The target is prefoldin subunit alpha from Oikopleura dioica, or possibly one domain of it. Its binding site combines a long helical face with the exposed edge of a neighbouring strand, and the design set against it is a 91-residue minibinder.

Target sequence: MQQQVIDPAELDIPQLEQFKGGLQAELQSIQGAIEEMSKANESLMMAQLSCDQVKDTILEKDLEIMVPMTDLLFVRGKIIPDATVMVDLGADCMIEMSPEKATEHFARRGESLKTHLGNVGETMSVKEIQFIRISKELEERMAQLKLQNKMNFLE

Starting binder: MHLIARINMNFPREISDEEFERMMENFLNKVRKAFGVEVEKVSEEKGEVREVQYEVEIRGRRFLIVFEMKPMELPDGPHTAIVLEVSELPN

In silico complex, binder last:
């Protein structure tokens, strides 16, 4: 996102107030988006843990069993469970996939969400700095205006 | 109630109660470690289907974790179906 840098010294008081109000509205909107993405991240983490449990269960240390080959001969066998994962894609759409596919699915979503949160966070930081600069400039100009009016009145 | 994940596993053998409990504790430890929260058992039933439910709260959101174990007799021998289901509860 490309940011426009505005010098507060170039704005008059009404322009500063308008710009400050706009920044405040933008910051509130961004904060709401961050909260929604944070909730999505928690749900995604829970889904990833569920997939990790499947991997732990499937890849759990080999279970040794004695499989008869003949009446007098036994061999060791490995028992592997058959597992599927139900994945919520959103909009009430559920699909069934293998644990491997589900893990890849959640990993891709996690990376995408992490990148998006980072981008939104950077935007928020820039606008917070602009908000502070505008607020300070407005406060100083209001103080100077009141002092100037007082001096003019005494004249 | 909103479904987060449902996992169905079929073991071509019997699964002991001890094995099932280890599977449950392993997952609960993952949740505790990942979110820094406590997990509370809220239900347990033992019959032909063993069902155990846990609840966890993460930053004001409530989640229900359900484990089920069902022994089955199939033509090629005993099987065990295990379900792990995680859902978000309404506030």
């Amino acid at each position: 996102m490309q940011q426009q840098v505005i010098d507060p010294a170039e704005l008059d008081i009404p322009q500063l107030e308008q710009f400050k109000g706009g920044l405040q509205a933008e910051l509130q909107s961004i904060q709401g988006a961050i909260e929604e993405m944070s909730k999505a991240n928690e749900s995604l983490m829970m889904a990833q843990l569920s997939c990790d449990q499947v991997k732990d269960t499937i890849l759990e240390k080999d279970l040794e069993i004695m499989v008869p080959m003949t009446d007098l001969l036994f061999v060791r066998g490995k028992i592997i469970p058959d597992a599927t994962v139900m994945v919520d894609l959103g909009a009430d759409c559920m699909i069934e996939m293998s644990p491997e596919k589900a893990t890849e699915h959640f990993a891709r979503r996690g990376e995408s969400l992490k990148t998006h949160l980072g981008n939104v966070g950077e935007t928020m930081s820039v606008k917070e700095i602009q908000f502070i600069r505008i607020s300070k400039e407005l406060e100083e100009r209001m103080a100077q205006l009141k002092l100037q009016n007082k001096m003019n009145f005494l004249e | 109630m909103h479904l987060i994940a449902r996992i169905n596993m079929n073991f071509p053998r019997e699964i002991s109660d001890e094995e099932f409990e280890r599977m449950m504790e392993n997952f609960l430890n993952k949740v505790r470690k990942a979110f820094g929260v406590e997990v509370e058992k809220v239900s347990e039933e033992k019959g032909e289907v063993r069902e155990v439910q846990y609840e966890v709260e993460i930053r004001g959101r409530r989640f229900l974790i359900v484990f089920e174990m069902k022994p089955m007799e199939l033509p090629d021998g005993p099987h065990t179906a295990i379900v792990l289901e995680v859902s978000e509860l309404p506030n």

Every structure and every effect on binding described here is predicted by computation, not measured. Each trial alters the binder and is compared with the parent sequence, the best design up to that point.

What happens with K30R/F35Q, both in the binder's first helix?

Prediction: The design ranks far lower. In the parent, K30 lies against target L49, D52 and Q53 and forms a salt bridge with D56, while F35 covers target E42, M45 and M46. The variant has no reliable pose, so its contacts cannot be read. Replacing an aromatic ring with an amide beside two methionines is a plausible cause, though neither substitution is tested alone.

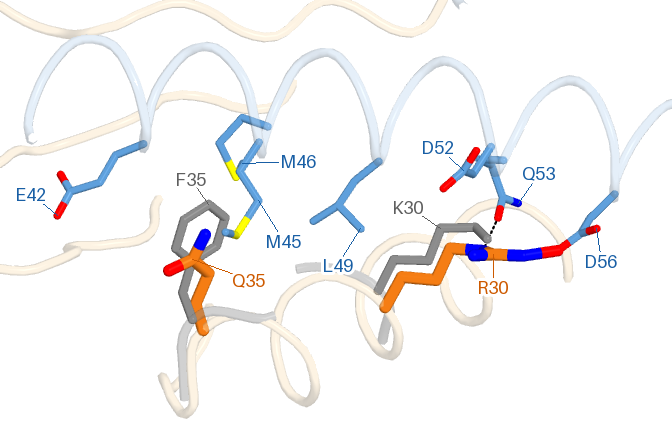
K30R/F35Q near target M45, M46, Q53 and D56, with old side chains gray, new ones orange and target residues blue. Only one of the repeated predictions is pictured each time, with dashes for its possible hydrogen bonds; the text counts only contacts that most of the models share.

How does A5V/P12Y fare, in the first strand and the loop after it?

Prediction: The modelled interface improves. Binder V5 rests on target A47, as the alanine does. Y12 keeps proline's contact with target I79 and adds packing and a hydrogen bond to D82. Tyrosine's reach and hydrogen-bonding ability may suit this partly polar spot, but the credit belongs to the pair. Both substitutions enter the parent sequence.

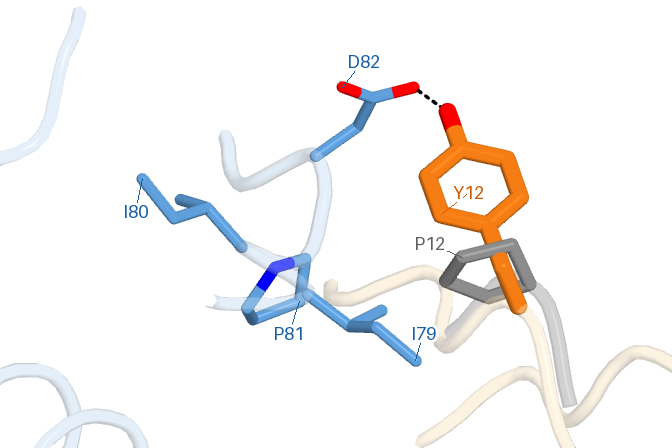
P12Y beside target I79, P81 and D82.

What does M23Y do in the first helix?

Prediction: The ranking is essentially unchanged. The binder's backbone hydrogen bond to target Q53 persists, while the side chain moves from target T57 to target Q53, I58 and L59. Binder F11 and Y12 lose their holds on target T57 and I79, so gains and losses may cancel. The parent keeps M23.

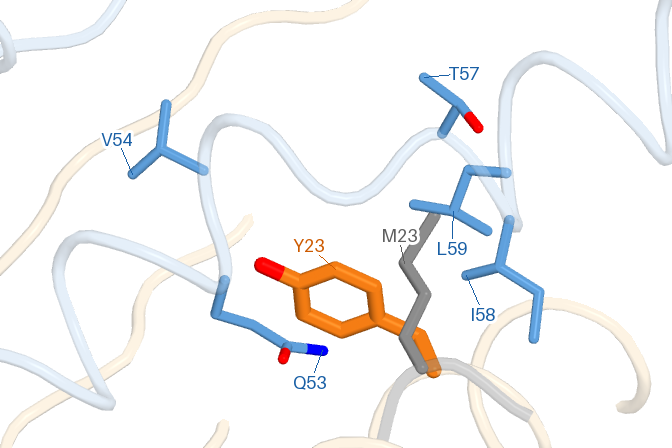
M23Y with target Q53, T57, I58 and L59.

What comes of F35P/L84N, in the first helix and fifth strand?

Prediction: This variant is far inferior by the score. Binder P35 makes no lasting contact where phenylalanine covers target E42, M45 and M46. N84 trades leucine's packing on target S50 and Q53 for a hydrogen bond to Q53. Both remove hydrophobic bulk, and proline tends to disrupt helices, so either could be responsible.

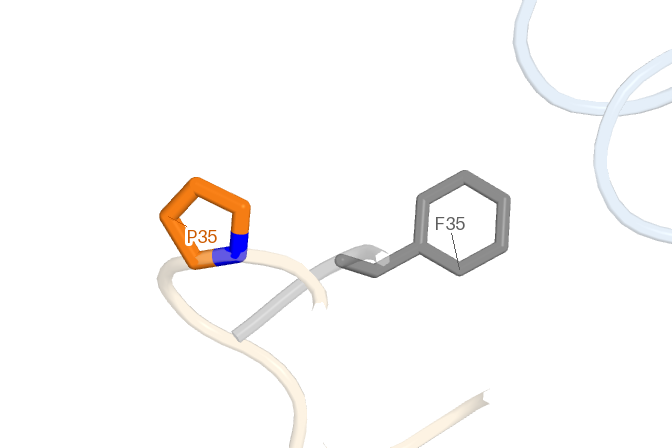
F35P, with the old binder superimposed on the new pose and no target residue near enough to draw.

How does the first strand respond to N8V/N10D?

Prediction: The design ranks lower. Binder positions 8 and 10 still pair with target T84 and D82 through backbone hydrogen bonds, so that pairing does not explain the drop. D10 may be repelled by the like charge of target D82, although V8 could also contribute. Elsewhere, binder Y12 leaves target I79.

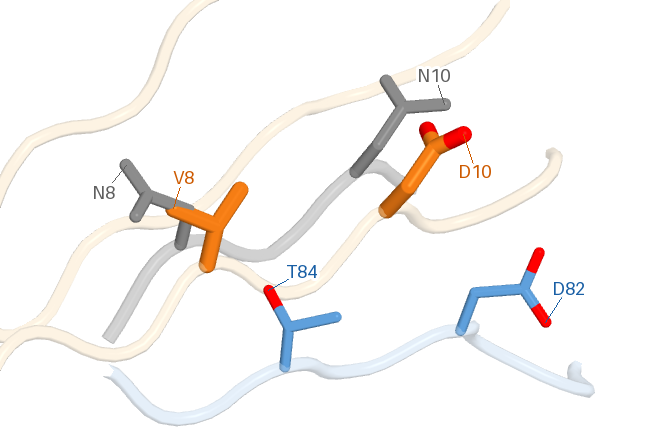
N8V/N10D opposite target T84 and D82.

What follows from F35Y in the first helix?

Prediction: The modelled interface holds level. Binder Y35 still covers target M45 and M46 and adds hydrogen bonding to the target backbone at E42 and M46, while binder I58 and F63 lose packing nearby. Given the results with glutamine and proline, the ring seems to be what matters, with the hydroxyl merely tolerated. F35 stays.

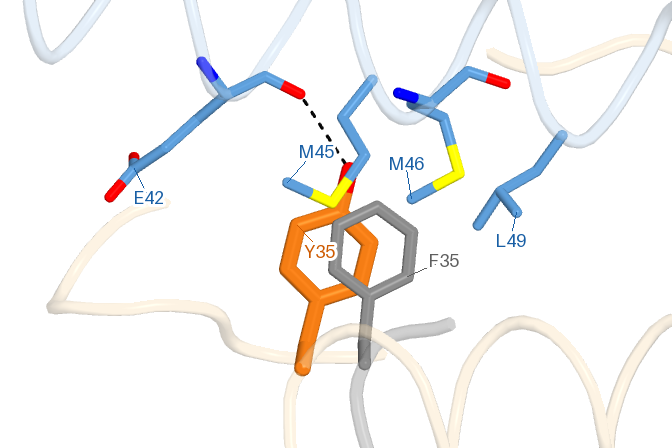
F35Y against target E42, M45 and M46.

Where does M9I/L74E, in the first strand and a loop, leave the design?

Prediction: It ranks higher. Binder M9 only grazes its neighbours in the parent, whereas I9 settles against target V54, T57, I58 and A83. Isoleucine is branched and favors strands, which may help it fill this largely nonpolar space. Position 74 has no persistent target contact as either residue, making I9 the likelier contributor, though it is not isolated. Both are carried forward.

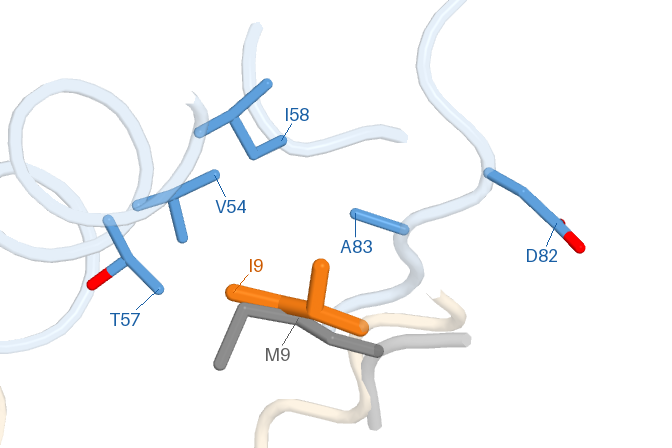
M9I among target V54, T57, I58 and A83.

What is the effect of I7V/N8T in the first strand?

Prediction: Variant and parent rank about equally. The shorter binder V7 keeps target S50 and V85 but no longer reaches V54. T8 retains the backbone pairing with target T84. Both new residues are comfortable in strands, which may explain the tolerance. Neither is adopted.

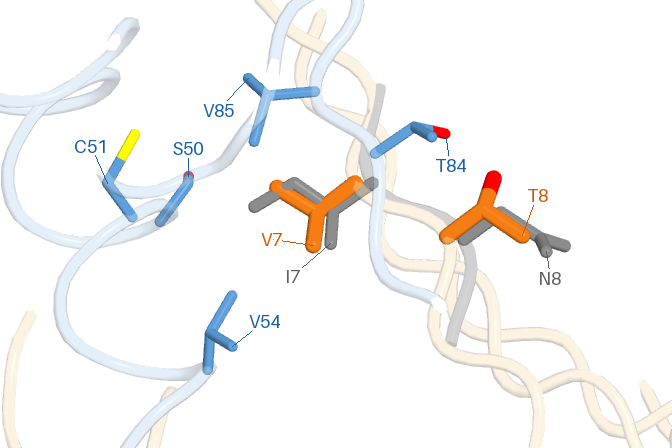
I7V/N8T with target S50, V54, T84 and V85.

How does F27N/R59Y, in the first helix and a loop, compare?

Prediction: The modelled interface deteriorates. Binder F27 spans target L49, S50 and Q53, but N27 engages only Q53. Binder Y59 still leans on target E42, yet lacks arginine's salt bridges to E35 and E42. Hydrophobic coverage and charge pairing disappear together, so their costs cannot be separated.

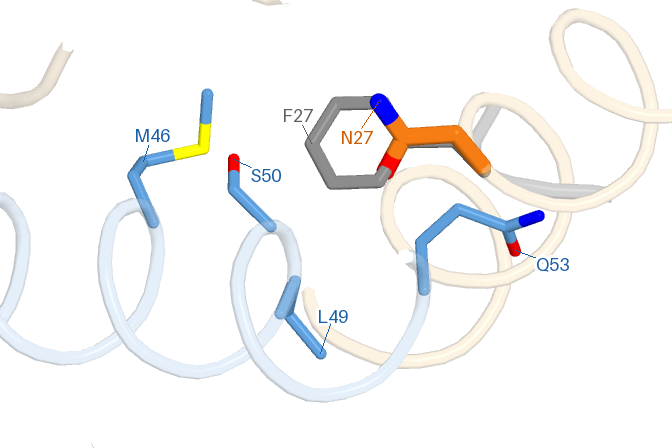
F27N near target L49, S50 and Q53.

What about I58M in the binder's third strand?

Prediction: The ranking hardly moves. Isoleucine lies against target E42, while methionine only brushes E42 and M46, and binder F35 gains contact with target L49. Snug packing at position 58 appears to matter little. The parent is unchanged.

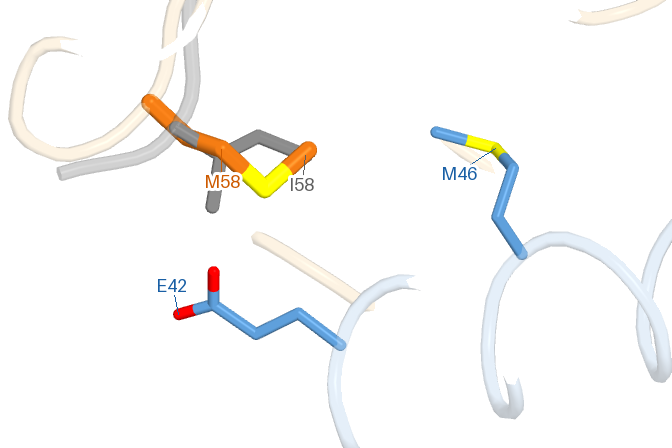
I58M near target E42 and M46.

What does R13E do in the loop after the first strand?

Prediction: The variant is superior by the score. In the parent, binder R13 forms a salt bridge with target D62 but also presses against the positive target K61. E13 turns that unfavorable pairing into a salt bridge, although it lies near the negative target E64. Binder F11 gains target K61 and P81, while I9 loses target T57 and I58. This lone substitution earns the credit, probably by complementing the lysine's charge, and joins the parent sequence.

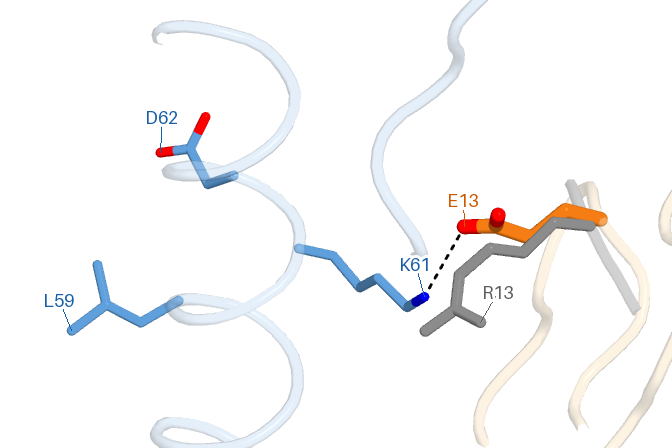
R13E beside target L59, K61 and D62.

How does V5I/I9G play out in the first strand?

Prediction: It ranks much lower. Binder I5 extends from target A47 to S50, V85 and F106, but G9 gives up the packing on target V54 and A83 and only skims D82 and A83. Binder N10 and Y12 also lose hydrogen bonds to target D82. Glycine probably leaves a gap and loosens the strand, though crowding by I5 cannot be excluded.

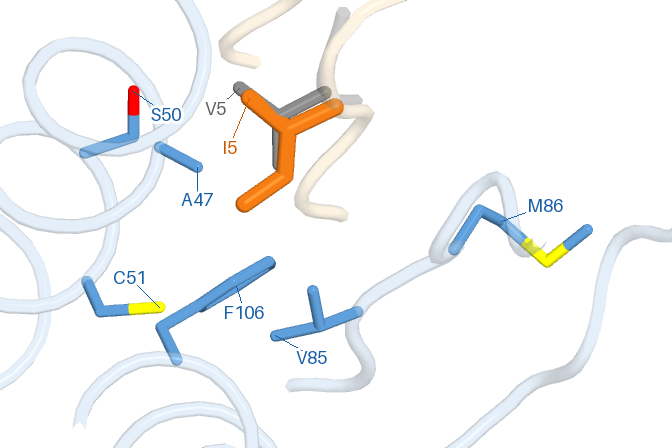
V5I with target A47, S50, V85 and F106.

What results from F27K/K30R in the first helix?

Prediction: The design is inferior by the score. Binder K27 hydrogen-bonds to target S50 and touches Q53, but loses L49. R30 keeps the salt bridge to target D56 while giving up packing on D52 and a hydrogen bond to Q53. Lysine and asparagine at position 27 both abandon target L49, suggesting a preference for the hydrophobic ring, although each comes with a second substitution.

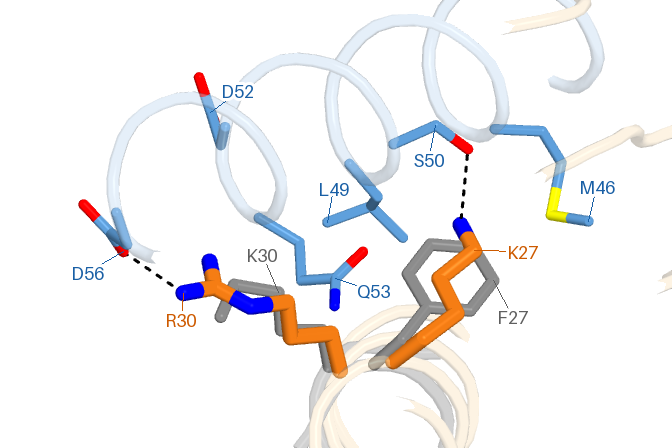
F27K/K30R facing target L49, S50, Q53 and D56.

How is I58F received in the third strand?

Prediction: The modelled interface is about as good as before. Binder F58 rests on target E42 just as isoleucine does, and binder F35 again picks up target L49. Like methionine, the ring is accommodated without benefit, perhaps because a glutamate offers little nonpolar surface. I58 remains.

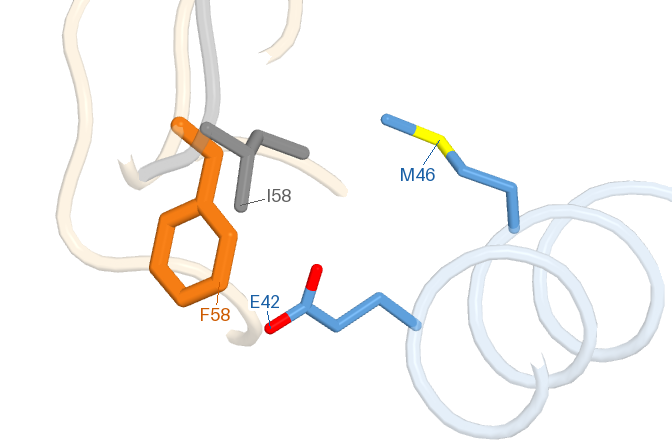
I58F near target E42 and M46.

What happens with F11H/V56Y, in the first and third strands?

Prediction: The modelled interface deteriorates sharply. Binder F11 fits against target T57, K61 and P81, whereas the smaller, more polar H11 retains only P81. Y56 packs on target M46, which valine scarcely reaches. Binder I7, I9 and N10 also lose contacts. Either a weaker anchor at 11 or added bulk at 56 could unsettle the first strand.

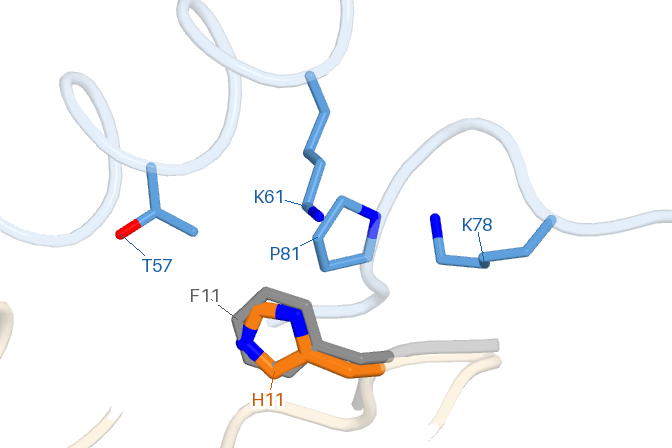
F11H with target T57, K61 and P81.

How does N8D/Y12I fare, in the first strand and adjoining loop?

Prediction: The variant ranks far below the parent. Binder D8 preserves the backbone pairing with target T84. I12 keeps target I79 but loses tyrosine's packing and hydrogen bond to D82, and binder N10 loses a hydrogen bond there too. This fits a useful role for Y12, although the new negative charge at position 8 may share the blame.

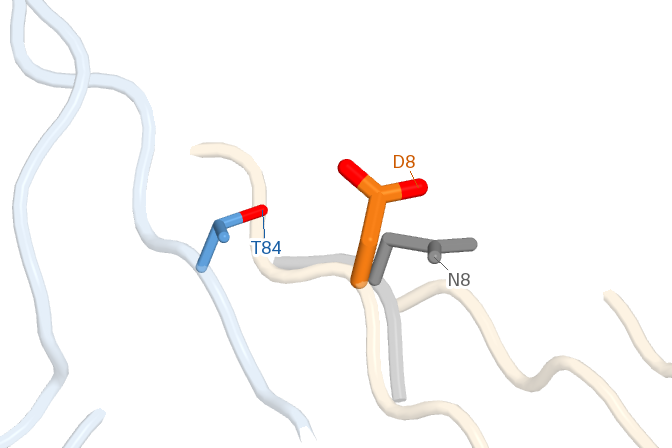
N8D opposite target T84.

What does L3M/E19D do, in the first strand and first helix?

Prediction: The ranking stays about the same. Binder M3 packs on target M86 and M94, which leucine only grazes, and D19 maintains glutamate's salt bridge to target K61. Closer contact at the strand's beginning brings no evident net gain, and neither substitution is kept.

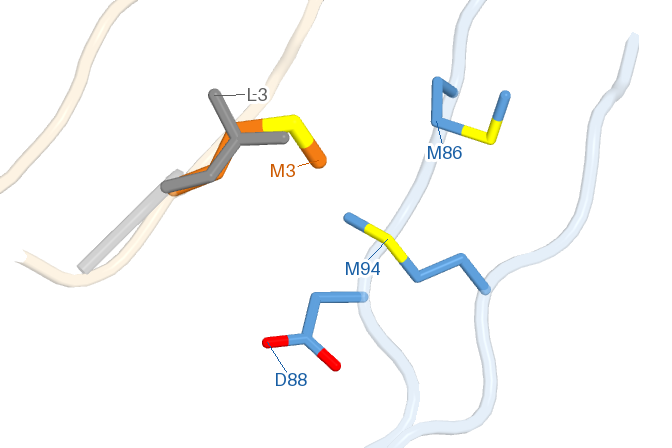
L3M near target M86, D88 and M94.

The best design overall carries A5V/M9I/P12Y/R13E/L74E. It ranks far higher than the starting binder, and its predicted interface is confident.

Final binder: MHLIVRININFYEEISDEEFERMMENFLNKVRKAFGVEVEKVSEEKGEVREVQYEVEIRGRRFLIVFEMKPMEEPDGPHTAIVLEVSELPN

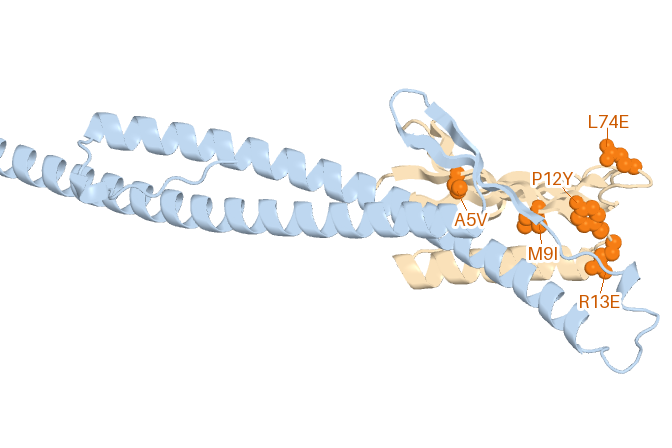
The final complex, with the target pale blue, the binder pale orange and side chains that differ from the start as orange spheres.

What, then, does this target want from a binder? The predictions favor a strand whose backbone at positions 6, 8 and 10 pairs with target M86, T84 and D82. Along it, they favor branched hydrophobic side chains at binder 5, 7 and 9, facing target A47, V54, A83 and V85, followed by phenylalanine at 11 and tyrosine at 12 around target P81 and D82. Against the target helix, they favor aromatic rings at binder 27 and 35, covering target L49, M45 and M46, with leucine at binder 84 against target S50.

Around this core, the models favor complementary charges: acidic binder residues 13 and 19 toward target K61, lysine at binder 30 toward target D56, and arginines at binder 59 and 61 toward target E42. The case for glutamate at 13 is the clearest, since it is tested alone. Binder positions 3, 23 and 58 appear tolerant of the replacements tried.

The predictions disfavor glycine at binder 9, proline or glutamine at 35, polar replacements for the rings at 11 and 27, loss of tyrosine at 12, and aspartate at 8 or 10. Each of those warnings comes from paired substitutions, so the individual costs remain uncertain.